# A helical minibinder against an Acinetobacter lipase

The starting design is a 64-residue minibinder that rests two of its helices against a lipase from Acinetobacter.

Target sequence: MLLVDSAGVYQSANTPYLKDTTQLKDLVVRKTGDFDKLMNLVMQSPPFIPVELRVAQEKLMIQQSANTYKMVEQLVTMSKLYTPDSFALIARGLEQPVFIVWGKQDKIINVEAAYELKNLLKNAEPPLILEGIGHMPILEAEQLMVQPYLKFLQKIK

Starting binder sequence: MREEMRKFFEEALRMLKEFIKNSDGEGKKKAKQIEEMLNHYYKKGNFSMLKFAYQFFEQLKRSR

Folding the sequences together gives this model.
Amino acid sequence: MLLVDSAGVYQSANTPYLKDTTQLKDLVVRKTGDFDKLMNLVMQSPPFIPVELRVAQEKLMIQQSANTYKMVEQLVTMSKLYTPDSFALIARGLEQPVFIVWGKQDKIINVEAAYELKNLLKNAEPPLILEGIGHMPILEAEQLMVQPYLKFLQKIK
Amino acid sequence: MREEMRKFFEEALRMLKEFIKNSDGEGKKKAKQIEEMLNHYYKKGNFSMLKFAYQFFEQLKRSR
């Protein structure tokens, strides 16, 4: 199993979004300028996207903001079904091998959650912590993950 | 995986270049920016961003 900046209910809740999941509603792109703010929040080094494509993406997200709000409300409701203790009980029940990757500068789900997950899981390797990477390592630095993940897969044949 | 990314890139680029040939105005401008983005992420070896760049092409095709 591969976990990358994984959602959960953590004792190590050190960001506004972990302390109060209703704050996730503030991340919905609703007006001009919101897309760039979101990209700068979720990624340490936002990727290259040509200007006309960024403008188009923002307009689309604004048009879909009501649907995005609905999805965020469902996520908030789901998050309130758990406590750190009940989440930990579920995590301790996982028997399969787990590979954990986390951006060190993740501002949505703080990096301490990676170490908390490692300590809860029966069969997890030490987390791969990526310096200079935020909440989206697959988009920000996919190439840094490929070889370590392939090595993990070879171990668990 | 590298071969899968190369095949995806080559097919996406082929379709996009055909689109550019048959386009003008803002559609052509956006398509050229999508090509720039595809080339950038193929060169970097970032398959996730390559797929993301392709989604802009899908949007462009639907806006006709």
């Amino acid at each position: 199993m591969l976990l990358v900046d994984s959602a959960g209910v953590y004792q190590s809740a050190n960001t506004p979004y972990l302390k109060d999941t209703t704050q996730l509603k503030d991340l919905v792109v609703r007006k001009t300028g919101d897309f760039d703010k979101l990209m700068n929040l979720v990624m340490q080094s936002p990727p290259f996207i040509p200007v006309e494509l960024r403008v188009a993406q923002e307009k689309l997200m604004i048009q879909q903001s009501a649907n995005t709000y609905k999805m965020v409300e469902q996520l908030v409701t789901m998050s309130k079904l758990y406590t750190p203790d009940s989440f930990a009980l579920i995590a301790r029940g996982l028997e399969q091998p787990v590979f954990i990757v986390w951006g060190k500068q993740d501002k949505i789900i703080n990096v301490e959650a990676a170490y908390e997950l490692k300590n809860l899981l029966k069969n997890a390797e030490p987390p791969l912590i990526l310096e200079g990477i935020g909440h989206m390592p697959i988009l920000e630095a996919e190439q840094l993950m490929v070889q370590p993940y392939l090595k993990f897969l070879q171990k668990i044949k | 995986m590298r071969e899968e990314m190369r095949k995806f890139f080559e097919e996406a680029l082929r379709m996009l270049k055909e689109f550019i040939k048959n386009s003008d105005g803002e559609g052509k401008k956006k398509a050229k920016q999508i090509e720039e983005m595809l080339n950038h992420y193929y060169k970097k070896g970032n398959f996730s961003m390559l797929k993301f760049a392709y989604q802009f092409f899908e949007q462009l095709k639907r806006s006709r």

All structures and binding effects described here are computed, and none comes from an experiment.

The binder's helix 2 follows a largely nonpolar stretch of the target. Binder Glu36, His40 and Tyr41 surround target Phe48, and Met37 covers target Ile49 and Pro50. Binder Gln33 and Ile34 meet target Leu53, while Lys29 forms a salt bridge with target Glu52.

On helix 3, binder Phe56 lies against target Ile49, Leu53 and Gln57, and Gln59 reaches target Gln57 and Leu60. Binder Met49 touches target Pro47 and Leu139, and the backbone of Phe47 and Ser48 hydrogen bonds to target Glu142.

This design is the first baseline. Each mutant is built from the current baseline and judged against it. Mutations always refer to the binder.

## The two helices along the target's Pro47 to Leu53 stretch

The first mutant pairs Q33L in helix 2 with M49V in helix 3, and is predicted to bind more weakly. Both new side chains keep their neighbors, but leucine cannot make Gln33's hydrogen bond to the backbone of target Glu52. The binder's Lys29 salt bridge also disappears. These polar losses may outweigh the new packing on target Leu53 and Leu139.

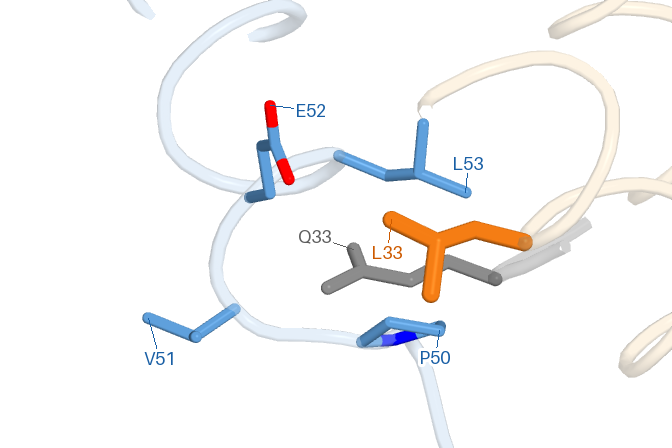
Q33L beside target Pro50, Glu52 and Leu53, with the old side chain gray, the new one orange and target residues blue. Each close-up shows one of several predicted models, with close polar atoms joined by dashes; the text counts only contacts that most of the models share.

Combining Y41H, F47M, S48A and M49A is computed to be highly unfavorable. No reliable bound arrangement emerges, so there are no new contacts to inspect. Alanine is probably too short to cover target Pro47 and Leu139 as Met49 does, though the four effects cannot be separated.

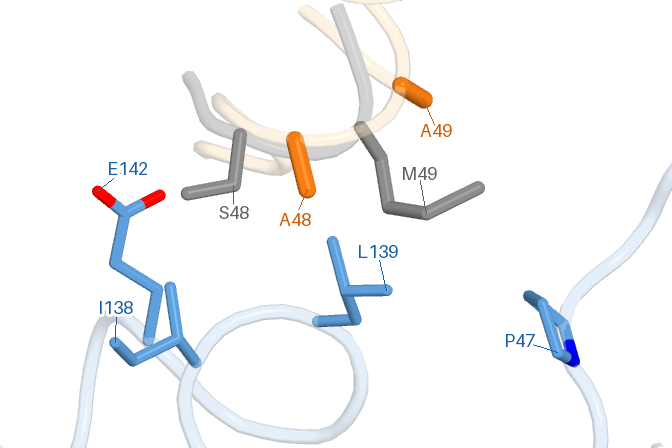
S48A and M49A, laid onto the baseline's pose, with target Pro47, Ile138, Leu139 and Glu142.

With E36D, Y41A, F47L and F52L, the design is expected to be a much weaker binder. Its position on the target becomes uncertain. Binder Glu36 and Tyr41 both lie against target Phe48 in the baseline, and shortening them together could leave that ring poorly covered.

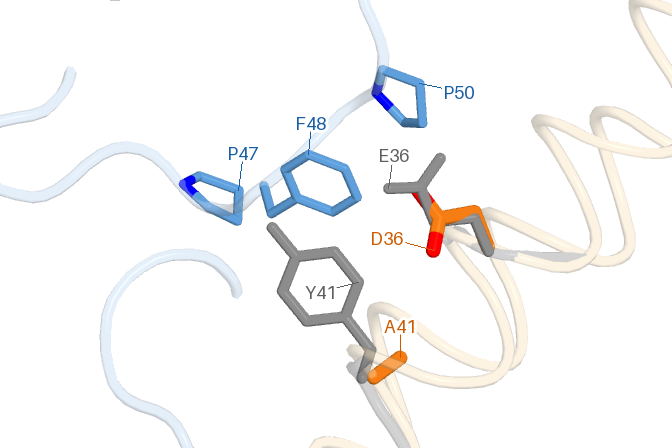
E36D and Y41A near target Pro47, Phe48 and Pro50.

The set Q33S, I34W, Y41F and Q59M is predicted to be very harmful. It too lacks a dependable pose. Phenylalanine has no hydroxyl to offer the backbone of target Phe48, and methionine is a poor hydrogen-bond partner for target Gln57. Tryptophan may also crowd target Leu53.

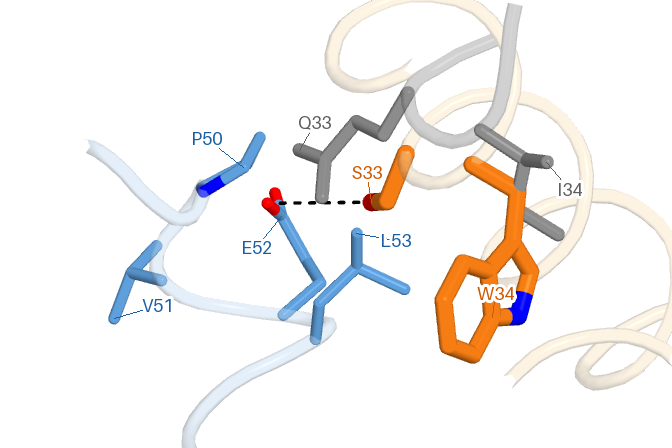
Q33S and I34W with target Pro50, Glu52 and Leu53.

Together, H40Y and F47L are predicted to be harmless, with no clear gain. Binder Tyr40 rests on target Phe48 just as histidine does. Position 47 bonds to target Glu142 through its backbone, which leucine supplies equally well. The baseline stays unchanged.

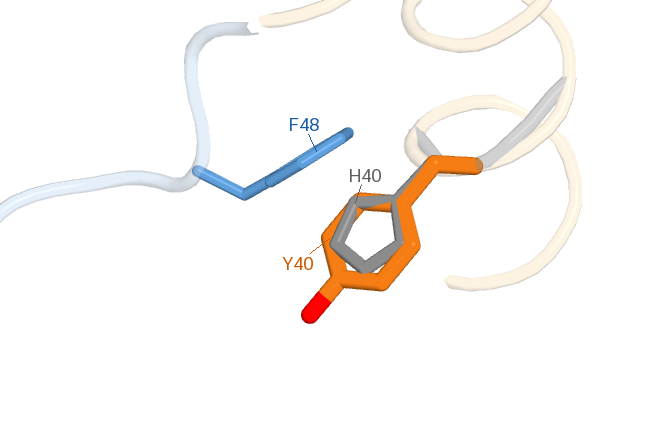
H40Y next to target Phe48.

## The connecting loop and the flanks of the site

A mutant carrying K32R and N46R is predicted to bind more tightly. Position 32 makes no lasting target contact with either residue. In the binder's loop, Asn46 only grazes the target, whereas the longer, positive Arg46 forms a salt bridge with target Glu142 and a hydrogen bond to the backbone of Leu139. This likely explains the gain, despite the loss of binder Phe47's backbone bond. Both mutations enter the baseline.

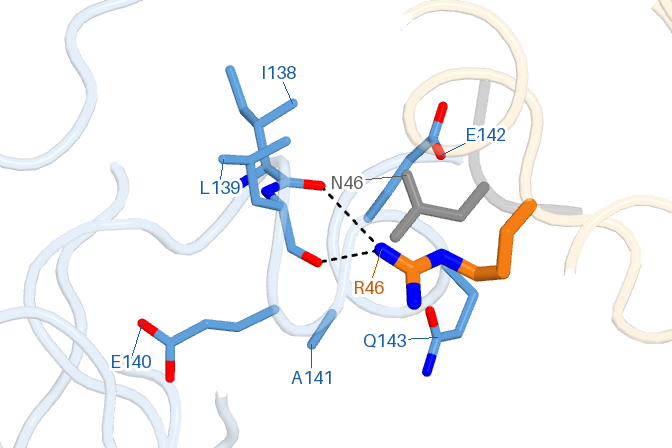
N46R with target Ile138, Leu139, Glu142 and Gln143.

Adding E36K and Q59F gives a design predicted to bind far worse. Binder Lys36 still touches target Phe48, but with the charge reversed. Phe59 leans on target Leu60 and gives up the hydrogen bond to Gln57, while binder Gln33 loses its bond to the Glu52 backbone. Nonpolar contact may be a poor exchange for these bonds.

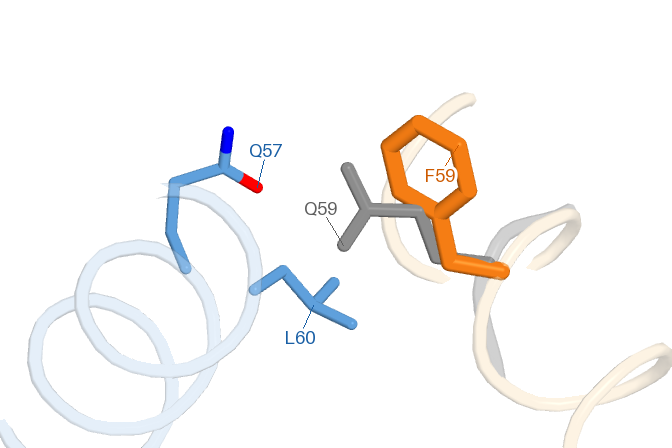
Q59F beside target Gln57 and Leu60.

K30R, E36M, Y41M and F52L are computed to be strongly unfavorable as a group. The complex has no well-defined geometry. In the baseline, binder Tyr41 bonds to the backbone of target Phe48 and Phe52 packs on target Ile49, so replacing both rings may remove needed support.

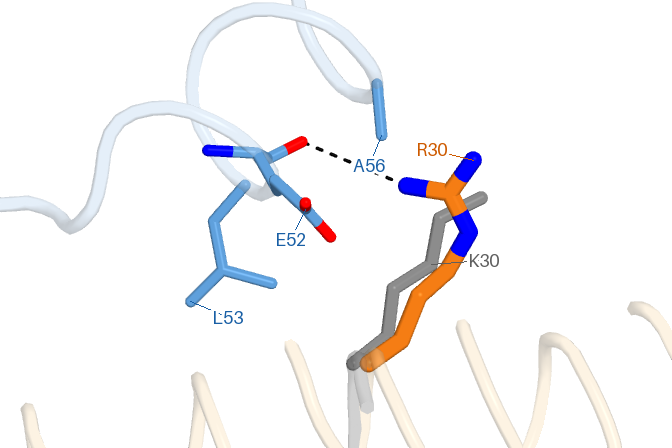
K30R near target Glu52, Leu53 and Ala56.

The mutant with G45S, F47M, M49A and K51R is expected to be a far weaker binder. Again, no trustworthy pose is found. Of the original residues, only Met49 makes substantial target contact, which makes its truncation a suspect. Losing the loop's flexible glycine could also matter.

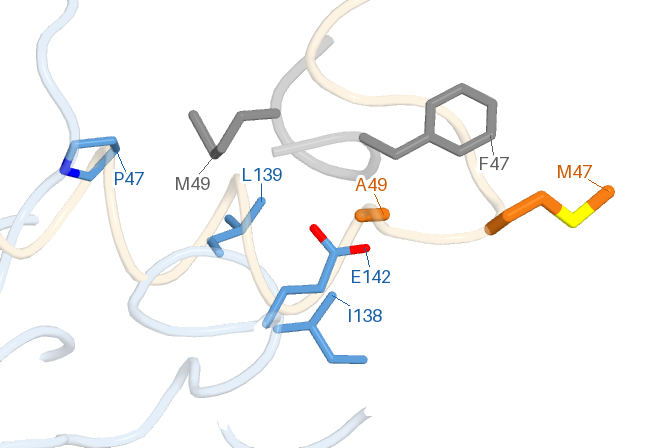
M49A and F47M, placed on the baseline's pose, with target Pro47, Ile138, Leu139 and Glu142.

## The surfaces around target Leu53 and Phe48

Pairing K30L with F47M is predicted to be helpful. Binder Lys30 packs only on target Leu53, but Leu30 spreads across Glu52, Leu53 and Ala56, and binder Phe56 regains contact with target Gln57. Met47, like the phenylalanine before it, hardly reaches target Glu142. The likelier source of the gain is therefore leucine, which suits this mostly nonpolar patch. This mutant becomes the baseline.

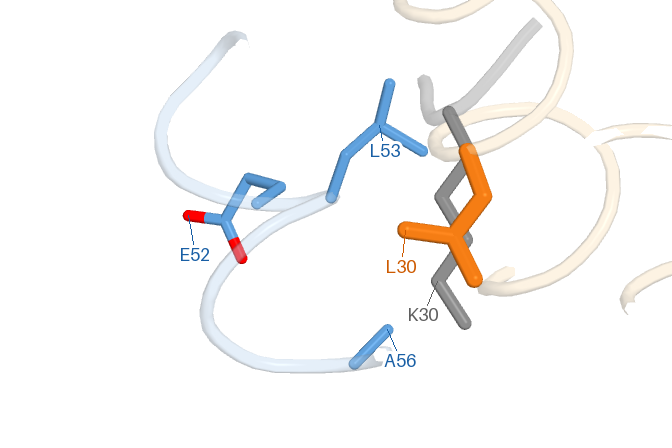
K30L against target Glu52, Leu53 and Ala56.

With Q33N, H40Y, Y41H and S48A, the design is predicted to bind better. Binder Asn33 keeps glutamine's packing without its hydrogen bonds to the target backbone. Tyr40 and His41 both rest on target Phe48, and His41 preserves the bond to its backbone. Ala48 trades serine's side-chain hydrogen bonds for packing on target Ile138.

Meanwhile, binder Met47 gains a backbone bond to target Glu142, Arg46 loses its bond to Leu139, and Glu26 no longer sits near the like-charged target Glu52. No single change can take the credit, and all four are carried forward. Y41H and S48A also appear in the second mutant, showing how a group's outcome can hide tolerated mutations.

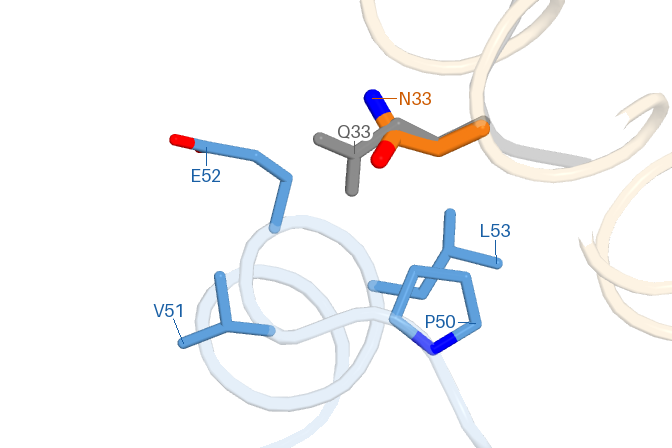
Q33N beside target Pro50, Glu52 and Leu53.

Introducing N33H, M37F, G45E and F56Y is computed to be very unfavorable. The binder's placement can no longer be determined. Rigid rings at positions 33 and 37 may fit poorly around target Pro50, and Glu45 would bring a negative charge toward target Glu142.

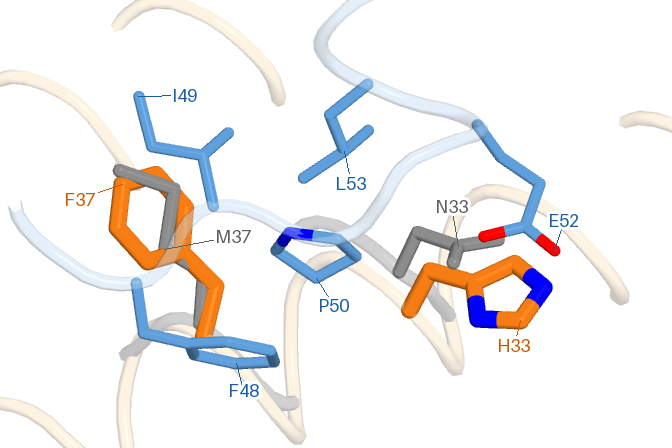
M37F and N33H with target Phe48, Ile49, Pro50, Glu52 and Leu53.

The combination K29N, L30W, M37Y and M49L is predicted to bind much more weakly. Binder Asn29 loses the salt bridge to target Glu52, Trp30 leaves Leu53 and Ala56, and Leu49 no longer reaches Leu139. Gln59's bond to target Gln57 also goes. Tyr37 touches more of the target than methionine does, and Asn33 gains a bond to Glu52, but these apparently fail to compensate.

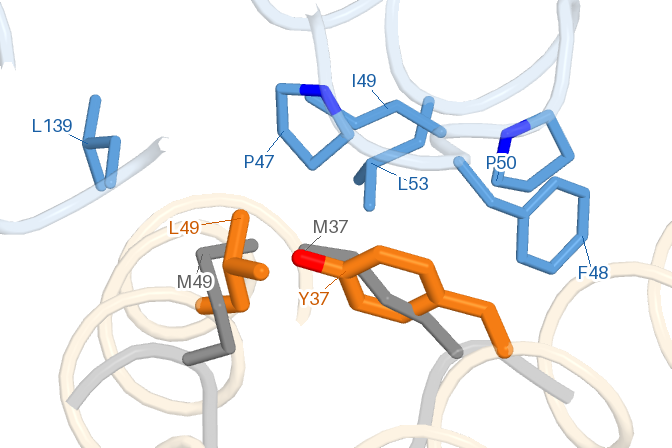
M37Y and M49L with target Pro47, Phe48, Ile49, Pro50, Leu53 and Leu139.

## The patch around target Leu139 and Glu142

F19I with M49L is predicted to be severely harmful. No credible complex results. Branched leucine may not span target Pro47 and Leu139 as methionine does. However, binder Phe19 in helix 1 has no stable target contact, so an effect on the binder's own fold is also possible.

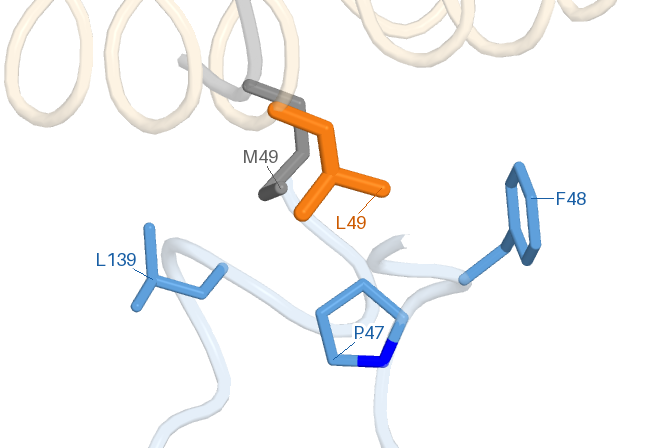
M49L near target Pro47, Phe48 and Leu139.

Reverting two positions with R46N and A48S yields what is expected to be a weaker binder. Ser48 regains a side-chain hydrogen bond to target Glu142 but loses alanine's packing on Ile138. Arg46 only brushes the target in this baseline, as does Asn46, so contacts say little about that change. Arginine's charge may still help near Glu142 without a steady salt bridge.

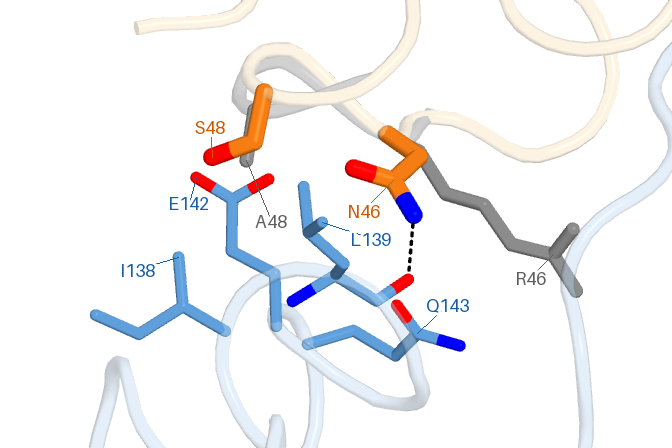
A48S and R46N with target Ile138, Leu139, Glu142 and Gln143.

The pair Y40Q and R46D is predicted to bind much worse. It produces no convincing pose. Glutamine removes a ring from beside target Phe48, and aspartate places a negative charge near target Glu142. Repulsion would fit the other outcomes at position 46, though this mutant does not isolate it.

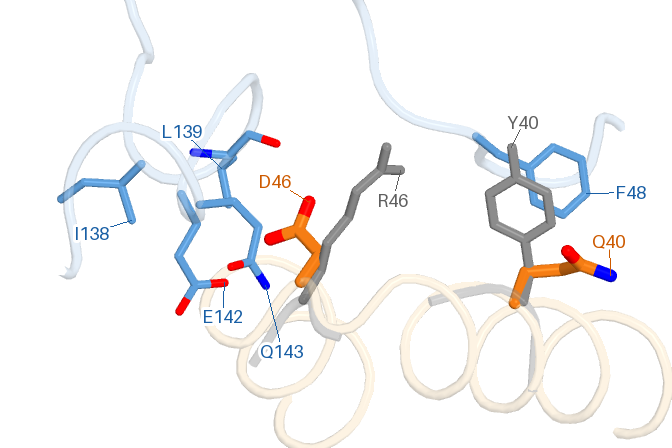
Y40Q and R46D, overlaid on the baseline's pose, with target Phe48, Leu139, Glu142 and Gln143.

E36A together with M49W is computed to be highly unfavorable. Binder Trp49 keeps target Pro47 and Leu139, reaches Met43 and bonds to the Leu139 backbone. Yet Ala36 nearly loses touch with target Phe48, and binder Met47 loses its backbone bond to Glu142. The bulky ring may displace the start of helix 3, or the shortened residue 36 may be responsible.

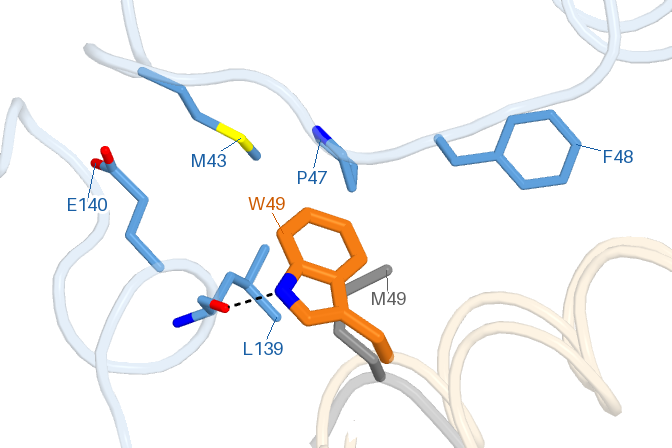
M49W among target Met43, Pro47, Phe48 and Leu139.

## What this lipase surface asks of a binder

The best design overall carries K30L, K32R, Q33N, H40Y, Y41H, N46R, F47M and S48A. It is predicted to bind far better than the starting design, with a confidently modelled interface.

Final binder sequence: MREEMRKFFEEALRMLKEFIKNSDGEGKKLARNIEEMLNYHYKKGRMAMLKFAYQFFEQLKRSR

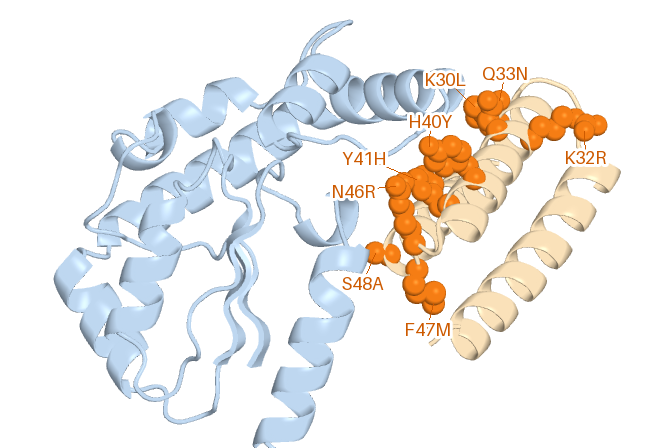
The whole final complex, with the target pale blue, the binder pale orange and side chains that differ from the start as orange spheres.

The predictions favor well-fitted nonpolar cover over the target's Pro47 to Leu53 stretch. Binder Leu30, Ile34, Met37, Phe52 and Phe56 provide it, with compact Asn33 alongside and Met49 spanning target Pro47 and Leu139. Around target Phe48, they favor Glu36, a ring at position 40, and a ring at 41 that can hydrogen bond to the target backbone.

At the edges, the favored residues are Lys29 opposite target Glu52, Gln59 opposite Gln57, and positive Arg46 near Glu142. Small Ala48 fits against target Ile138. Position 47 acts through its backbone and accepts several nonpolar side chains.

The predictions argue against acidic loop residues near target Glu142, bulky rings at binder positions 30 and 37, and nonpolar replacements for Gln59. Every mutant that replaces Met49 or Glu36 is also predicted to bind worse. Because these mutations all come in combinations, the cautions are inferences, but they suggest preserving fit and polar partners before adding bulk.